Biochemist: The target is a PB1 domain-containing protein from Euteleostomi, possibly just one domain of it, and the design is an 81-residue minibinder.

Target: MSRHQRTPLKNEETMVEVKSKFEAEYRRFALKKNGAGGFEEFYQLLQTIHRIPGVDFWLGYADVHGDLLPINNDDNFHKALSSANPLLRIIIQKRVTILSTGGIMCHGRC

Starting design: QSMLAIIITIFLDILDLTGNHDLAYEVWERLYNLYASMSPQKMGIDLKILRRNGDISEEERKEDDELARRFKERVEKEENQ

How does the binder sit?

Structural biologist: Its short strand, G44 to D46, pairs with the target backbone, and the following loop runs along target residues A24 to F29. In its first helix, D13 and D16 form salt bridges with target R51. Its third helix sets acidic residues against target K19, K21 and R89, and rests F71 on the sheet around target W58. All the structures and binding effects here are computed estimates, untested by experiment.

Biochemist: Is the N53Q/E79I variant a stronger or weaker binder than the starting design, our reference?

Structural biologist: Weaker, by prediction. Binder N53, in the loop, hydrogen-bonds to the backbone of target A24, while E79, in the third helix, only grazes the target. Longer glutamine might misplace that bond, but the variant has no reliable pose, and neither swap can be singled out.

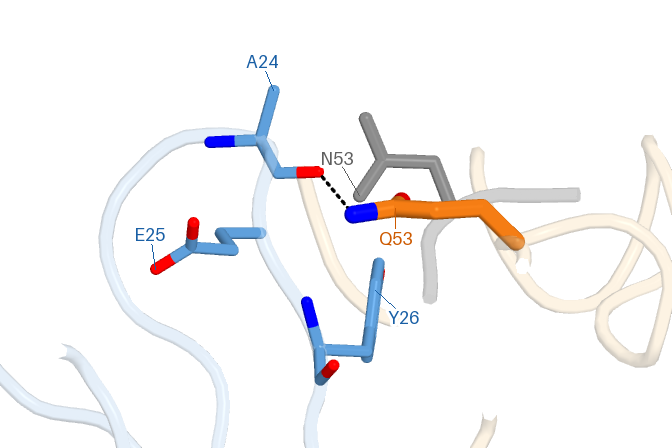
N53Q near target A24, E25 and Y26, with the old side chain gray, the new one orange and target residues blue. Each close-up shows one of several predicted models, with close polar atoms joined by dashes; the discussion ignores those that don't recur across predictions.

Biochemist: Is D13N/D46A predicted to be the better binder?

Structural biologist: No, predicted comparable. Neutral N13 gives up the salt bridge to target R51, and A46 loses contact with target M15 and the backbone bond to A30. Binder I45 gains contact with target A36, perhaps compensating. The reference stays.

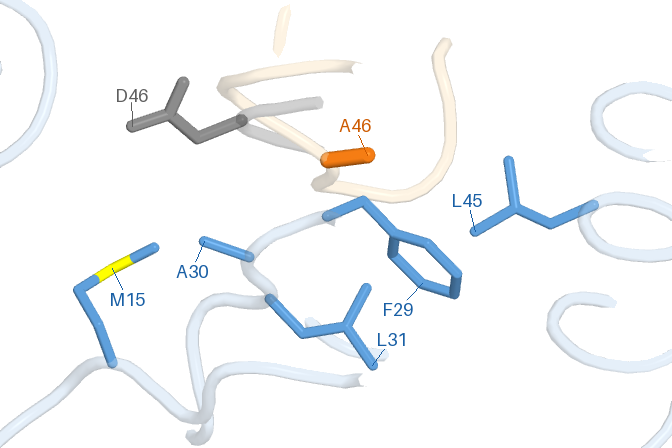
D46A with target M15, F29, A30, L31 and L45.

Biochemist: Does binding get worse or better with D16Y/R70Y?

Structural biologist: Worse, most likely. The swaps remove the binder's D16 salt bridge to target R51 and the R70 side chain that hydrogen-bonds to the backbone of target G66. Tyrosine supplies neither charge, but with no dependable pose, the cause is uncertain.

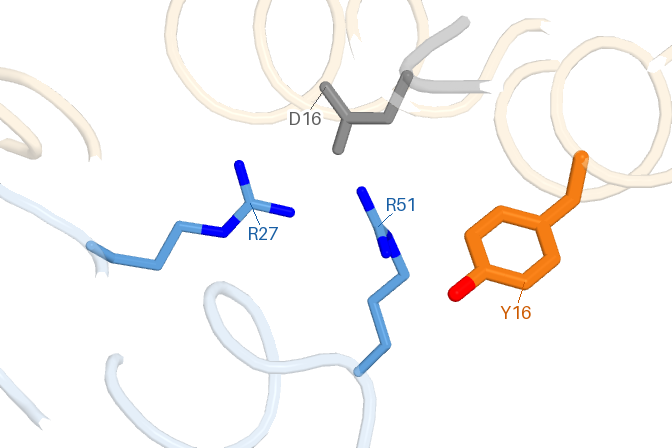
D16Y laid onto the earlier design's pose, with target R27 and R51.

Biochemist: Is K48V harmful or helpful?

Structural biologist: Helpful, by a large predicted margin, and it becomes the reference. The loop lysine only brushes target R28, F29 and A30, and valine merely brushes F29. Elsewhere, binder I8 and L12 now pack against target T48 and I49. Removing a positive charge near target R28, or stiffening the loop with a branched residue, may help the binder settle.

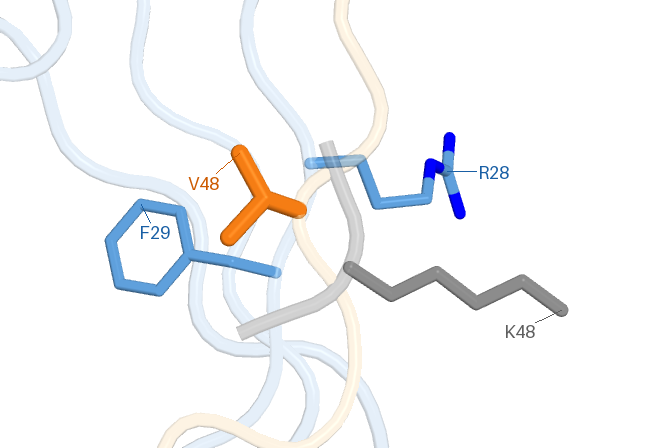
K48V beside target R28 and F29.

Biochemist: Can I order K72L without worrying about losing binding?

Structural biologist: Yes, binding is expected to hold steady. In the third helix, leucine keeps lysine's contact with target Q93 and adds V96, while binder F71 loses target I91. The charge seems dispensable, but the reference keeps K72.

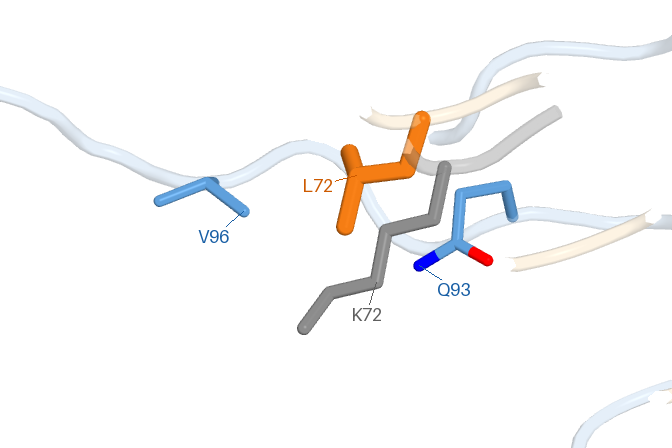
K72L with target Q93 and V96.

Biochemist: Is R61K/E79D a favourable change?

Structural biologist: No, it is predicted to be unfavourable. Both swaps are in the third helix. K61 loses arginine's light touch on target Y26, while D79 gains a salt bridge with target R95. Those contacts don't explain the drop.

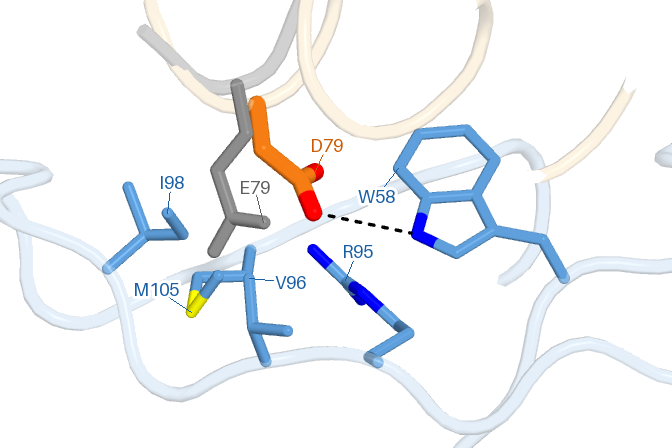
E79D near target W58, R95 and V96, with the old binder laid onto the new pose.

Biochemist: Is N53V/E63D stronger or weaker than the reference?

Structural biologist: Much weaker in the model. V53 packs more closely against target E25 and Y26, and D63 keeps the third helix's salt bridge to target R89. However, binder I8 and L12 lose their hold on target T48, I49 and R51. That distant loss may outweigh the local gain.

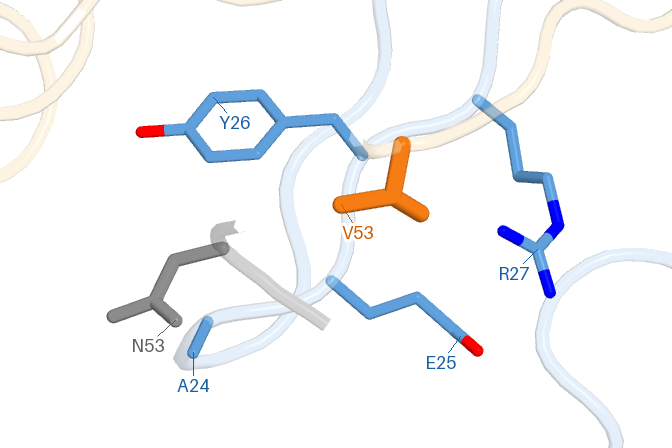
N53V beside target A24 to R27, with the old binder laid onto the new pose.

Biochemist: Is I56S predicted to be the better binder?

Structural biologist: No, predicted worse. The loop isoleucine lies against target Y26. Serine instead hydrogen-bonds to target K19, which loses its salt bridge with binder E60. Despite new contacts from binder D65 and L67, a small polar group seems a poor substitute for hydrophobic cover on that ring.

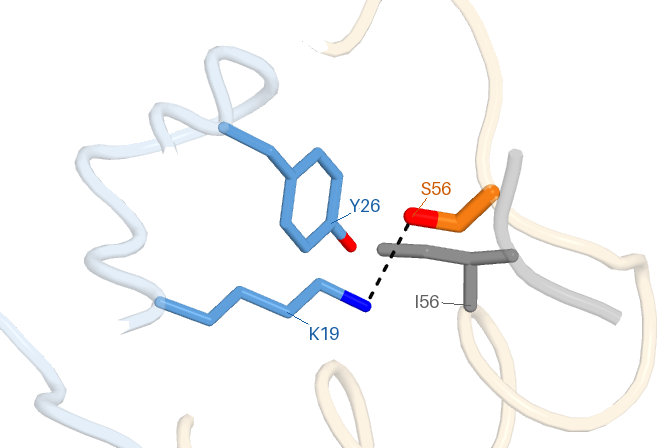
I56S with target K19 and Y26.

Biochemist: Does binding get worse or better with F71K/V75Q?

Structural biologist: Far worse, most likely. Binder F71 covers target W58, L59, G60, I91 and Q93, and V75 also rests on W58. Neither replacement makes lasting contact, and binder D64 and D65 let go of target K21. This largely hydrophobic patch probably suits nonpolar partners.

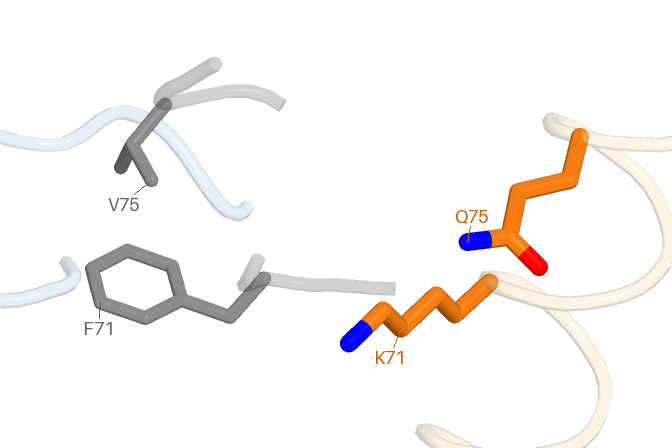
F71K/V75Q, with the old binder laid onto the new pose and no target residue close enough to draw.

Biochemist: Is I49E/K72S harmful or helpful?

Structural biologist: Predicted to be very harmful. Binder I49, in the loop, grazes target R28, and K72 leans on target Q93. Glutamate might seem a good partner for that arginine, yet no trustworthy pose emerges, so the contacts can't explain the loss.

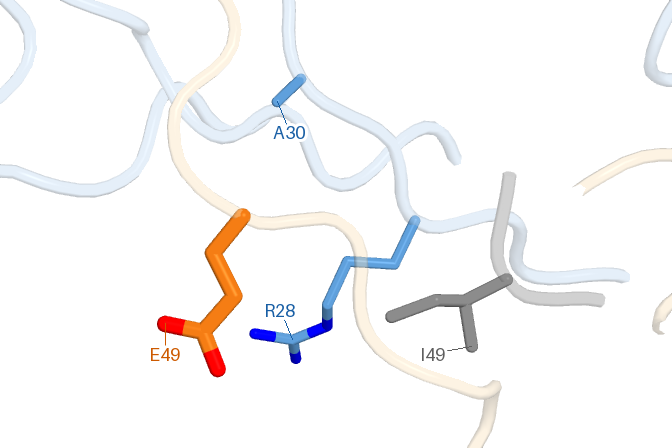
I49E laid onto the earlier design's pose, with target R28 and A30.

Biochemist: Can I order G44F/I49Y without losing binding?

Structural biologist: Yes, binding is expected to improve, and this becomes the reference. F44 keeps the strand's backbone bond to target K32 and adds packing against that residue. Y49 reaches target P8, E17, R28 and F29, where isoleucine hardly touched R28. Both rings plausibly cover unused surface, though their contributions can't be separated.

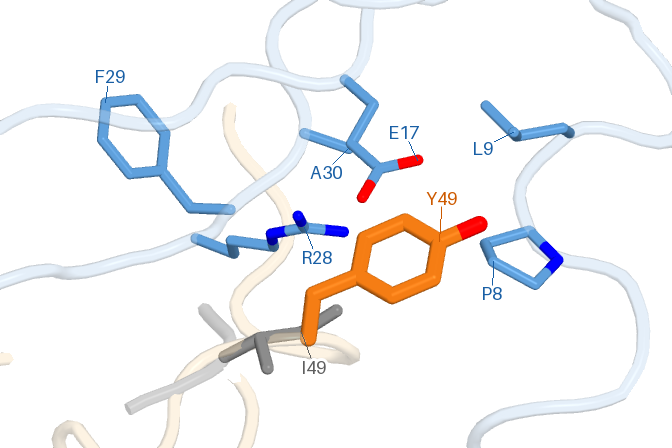
I49Y among target P8, E17, R28 and F29, with the old binder laid onto the new pose.

Biochemist: Is K42P/E63R a favourable change?

Structural biologist: Neutral, as modelled, so the reference stands. In the loop before the binder's strand, proline loses backbone bonds to target A36 and G37 and a salt bridge to E41. R63 replaces attraction to target R89 with like charges. Binder F44 gains target G35, but that hardly explains the tolerance.

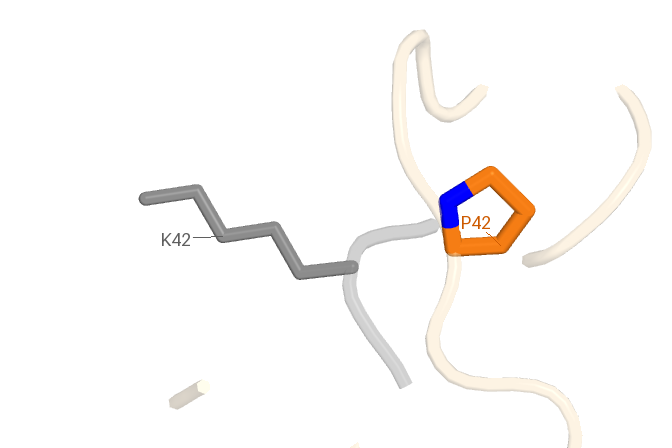
K42P, with the old binder laid onto the new pose and no target residue close enough to draw.

Biochemist: Is L50R stronger or weaker than the reference?

Structural biologist: Weaker, by prediction. Binder L50, in the loop, packs against target R27 and pairs its backbone with R28. Arginine holds neither contact, possibly because those two target arginines repel it.

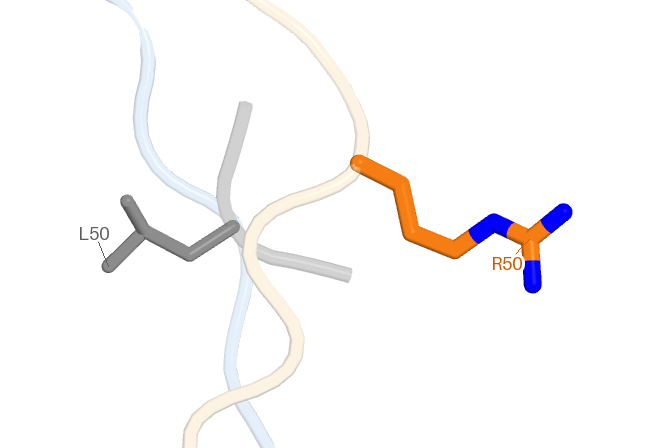
L50R, with the old binder laid onto the new pose and no target residue close enough to draw.

Biochemist: Is D46L predicted to be the better binder?

Structural biologist: No, predicted far worse. The strand loses its backbone bond to target A30, and binder M43, Y49 and L50 each lose a contact. Alanine was tolerated here alongside D13N in an earlier background, so leucine's bulk may matter more than the missing charge.

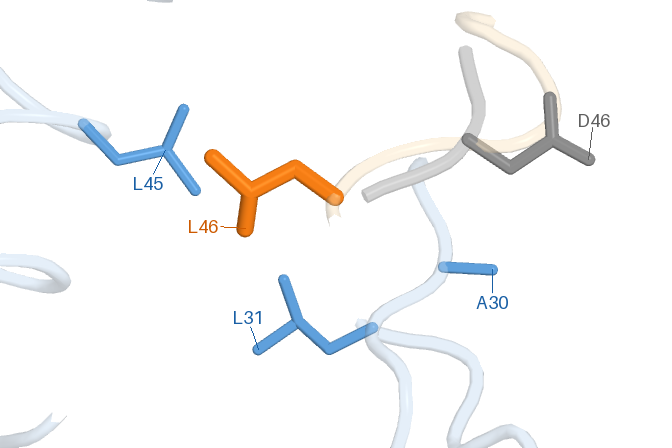
D46L near target A30, L31 and L45, with the old binder laid onto the new pose.

Biochemist: Does binding get worse or better with D13S?

Structural biologist: Much worse, most likely. The acid that pairs with target R51 is gone, and no reliable pose remains. Asparagine was tolerated earlier with D46A, so charge alone is an unlikely explanation. Serine's shorter reach or the changed background may matter.

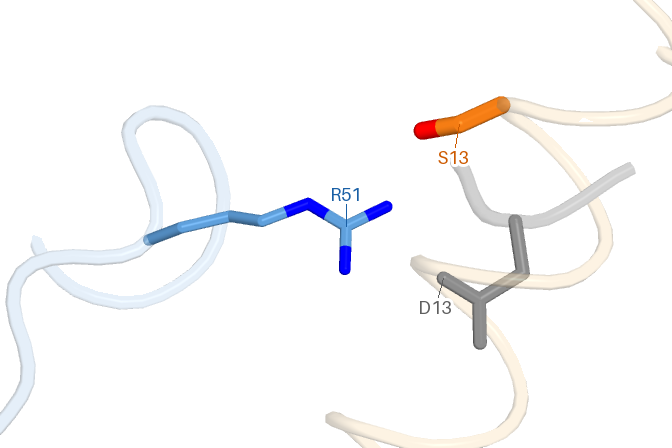
D13S laid onto the earlier design's pose, with target R51.

Biochemist: Is M43P/L50R harmful or helpful?

Structural biologist: Harmful, the prediction says. Binder M43, just before the strand, nestles against target L31, G37, E41 and F42. Proline keeps none of that, and R50 again finds no stable contact. Since L50R alone is already unfavourable, proline's share is unclear.

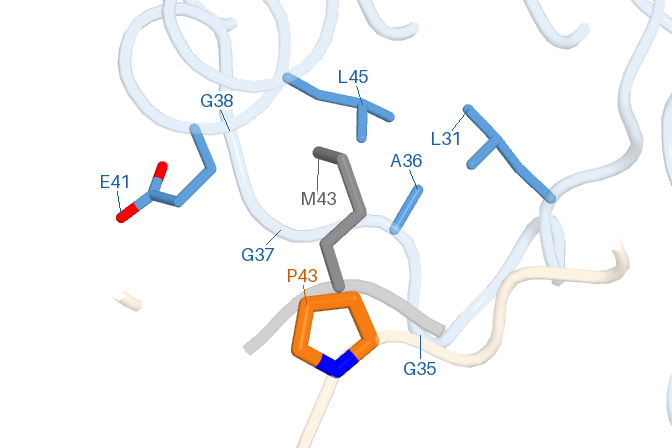
M43P with target L31, G37, E41 and L45.

Biochemist: Can I order R51K/E79A without losing binding?

Structural biologist: Yes, binding is expected to hold, and the reference is unchanged. Binder K51 preserves the loop's backbone hydrogen bond to target R27, and A79 still touches target W58. Neither contact seems to need the original side chain.

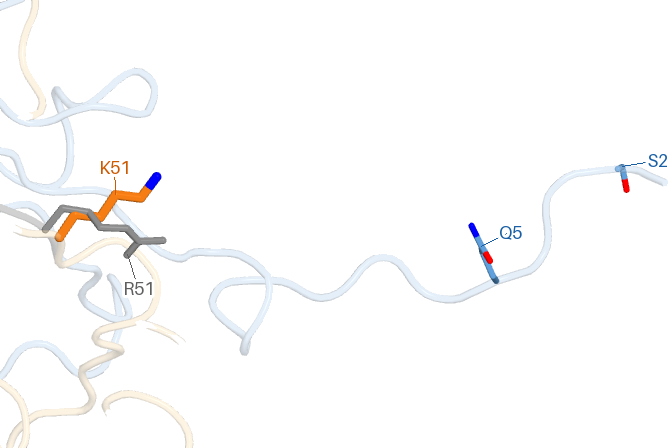
R51K with target S2 and Q5.

Biochemist: Is Y49I/L50R a favourable change?

Structural biologist: No, it is strongly unfavourable in the model. Binder I49 retains only target F29 from tyrosine's broad footprint, and R50 loses target R27 and R28. The drop exceeds that for L50R alone, suggesting that the tyrosine itself contributes.

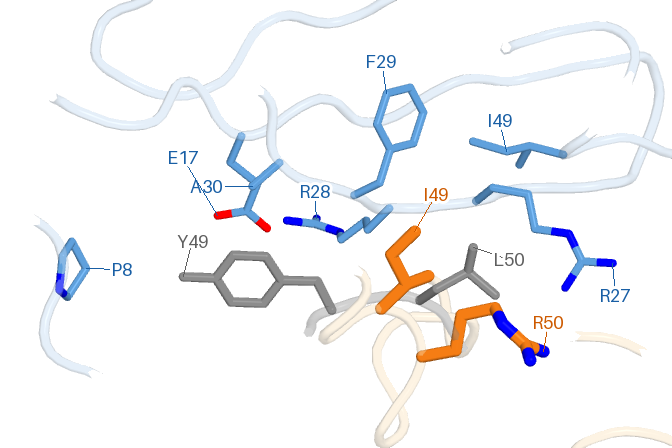
Y49I/L50R with target P8, E17, R27, R28 and F29.

Biochemist: Is R52W stronger or weaker than the reference?

Structural biologist: Neither, it is predicted to be about on par. In the reference, this loop arginine only skims target R27, and tryptophan only skims Y26. A large ring apparently offers little without a surface to settle on, and R52 stays.

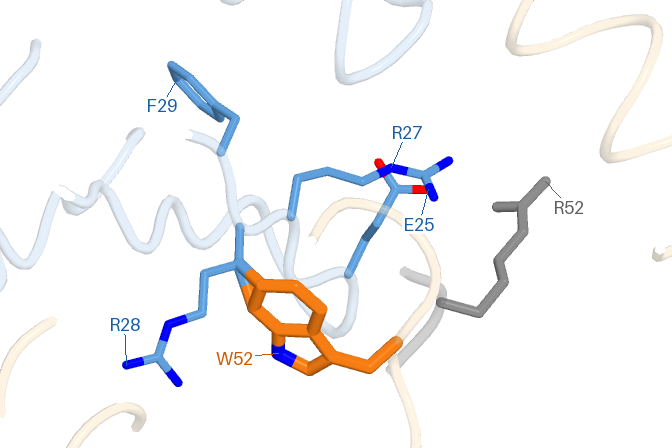
R52W with target E25, R27, R28 and F29.

Biochemist: Which design is best overall?

Structural biologist: The one carrying G44F/K48V/I49Y. It has a confidently modelled interface and is predicted to bind far better than the starting design.

Final design: QSMLAIIITIFLDILDLTGNHDLAYEVWERLYNLYASMSPQKMFIDLVYLRRNGDISEEERKEDDELARRFKERVEKEENQ

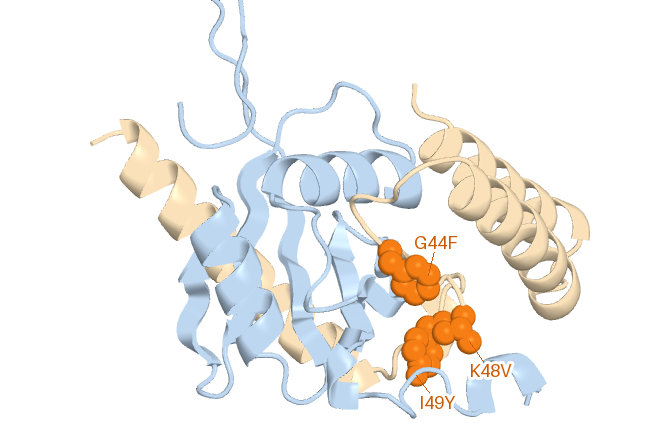
The final complex, with the target pale blue, the binder pale orange and side chains that differ from the start as orange spheres.

Biochemist: What does this target want from a binder?

Structural biologist: The predictions favour backbone pairing along target R27 to K32, supported by nonpolar and aromatic side chains. On the binder, that means valine rather than lysine at 48, tyrosine at 49, leucine at 50 and isoleucine at 56 against target Y26. F44 accompanies the gain, though its own contribution is unresolved. Binder F71 and V75 supply hydrophobic cover around target W58, and I8 and L12 rest on target T48 and I49.

The favoured design also sets binder D13 and D16 against target R51, and E60, D64 and D65 against the basic patch around target K19 and K21. Binder positions 51, 52 and 72 look more forgiving.

The predictions argue against arginine at binder position 50, leucine at 46, serine at 13 or 56, and making 71 and 75 polar together. They also discourage judging a swap by one new contact, since a local gain can come with losses across the interface.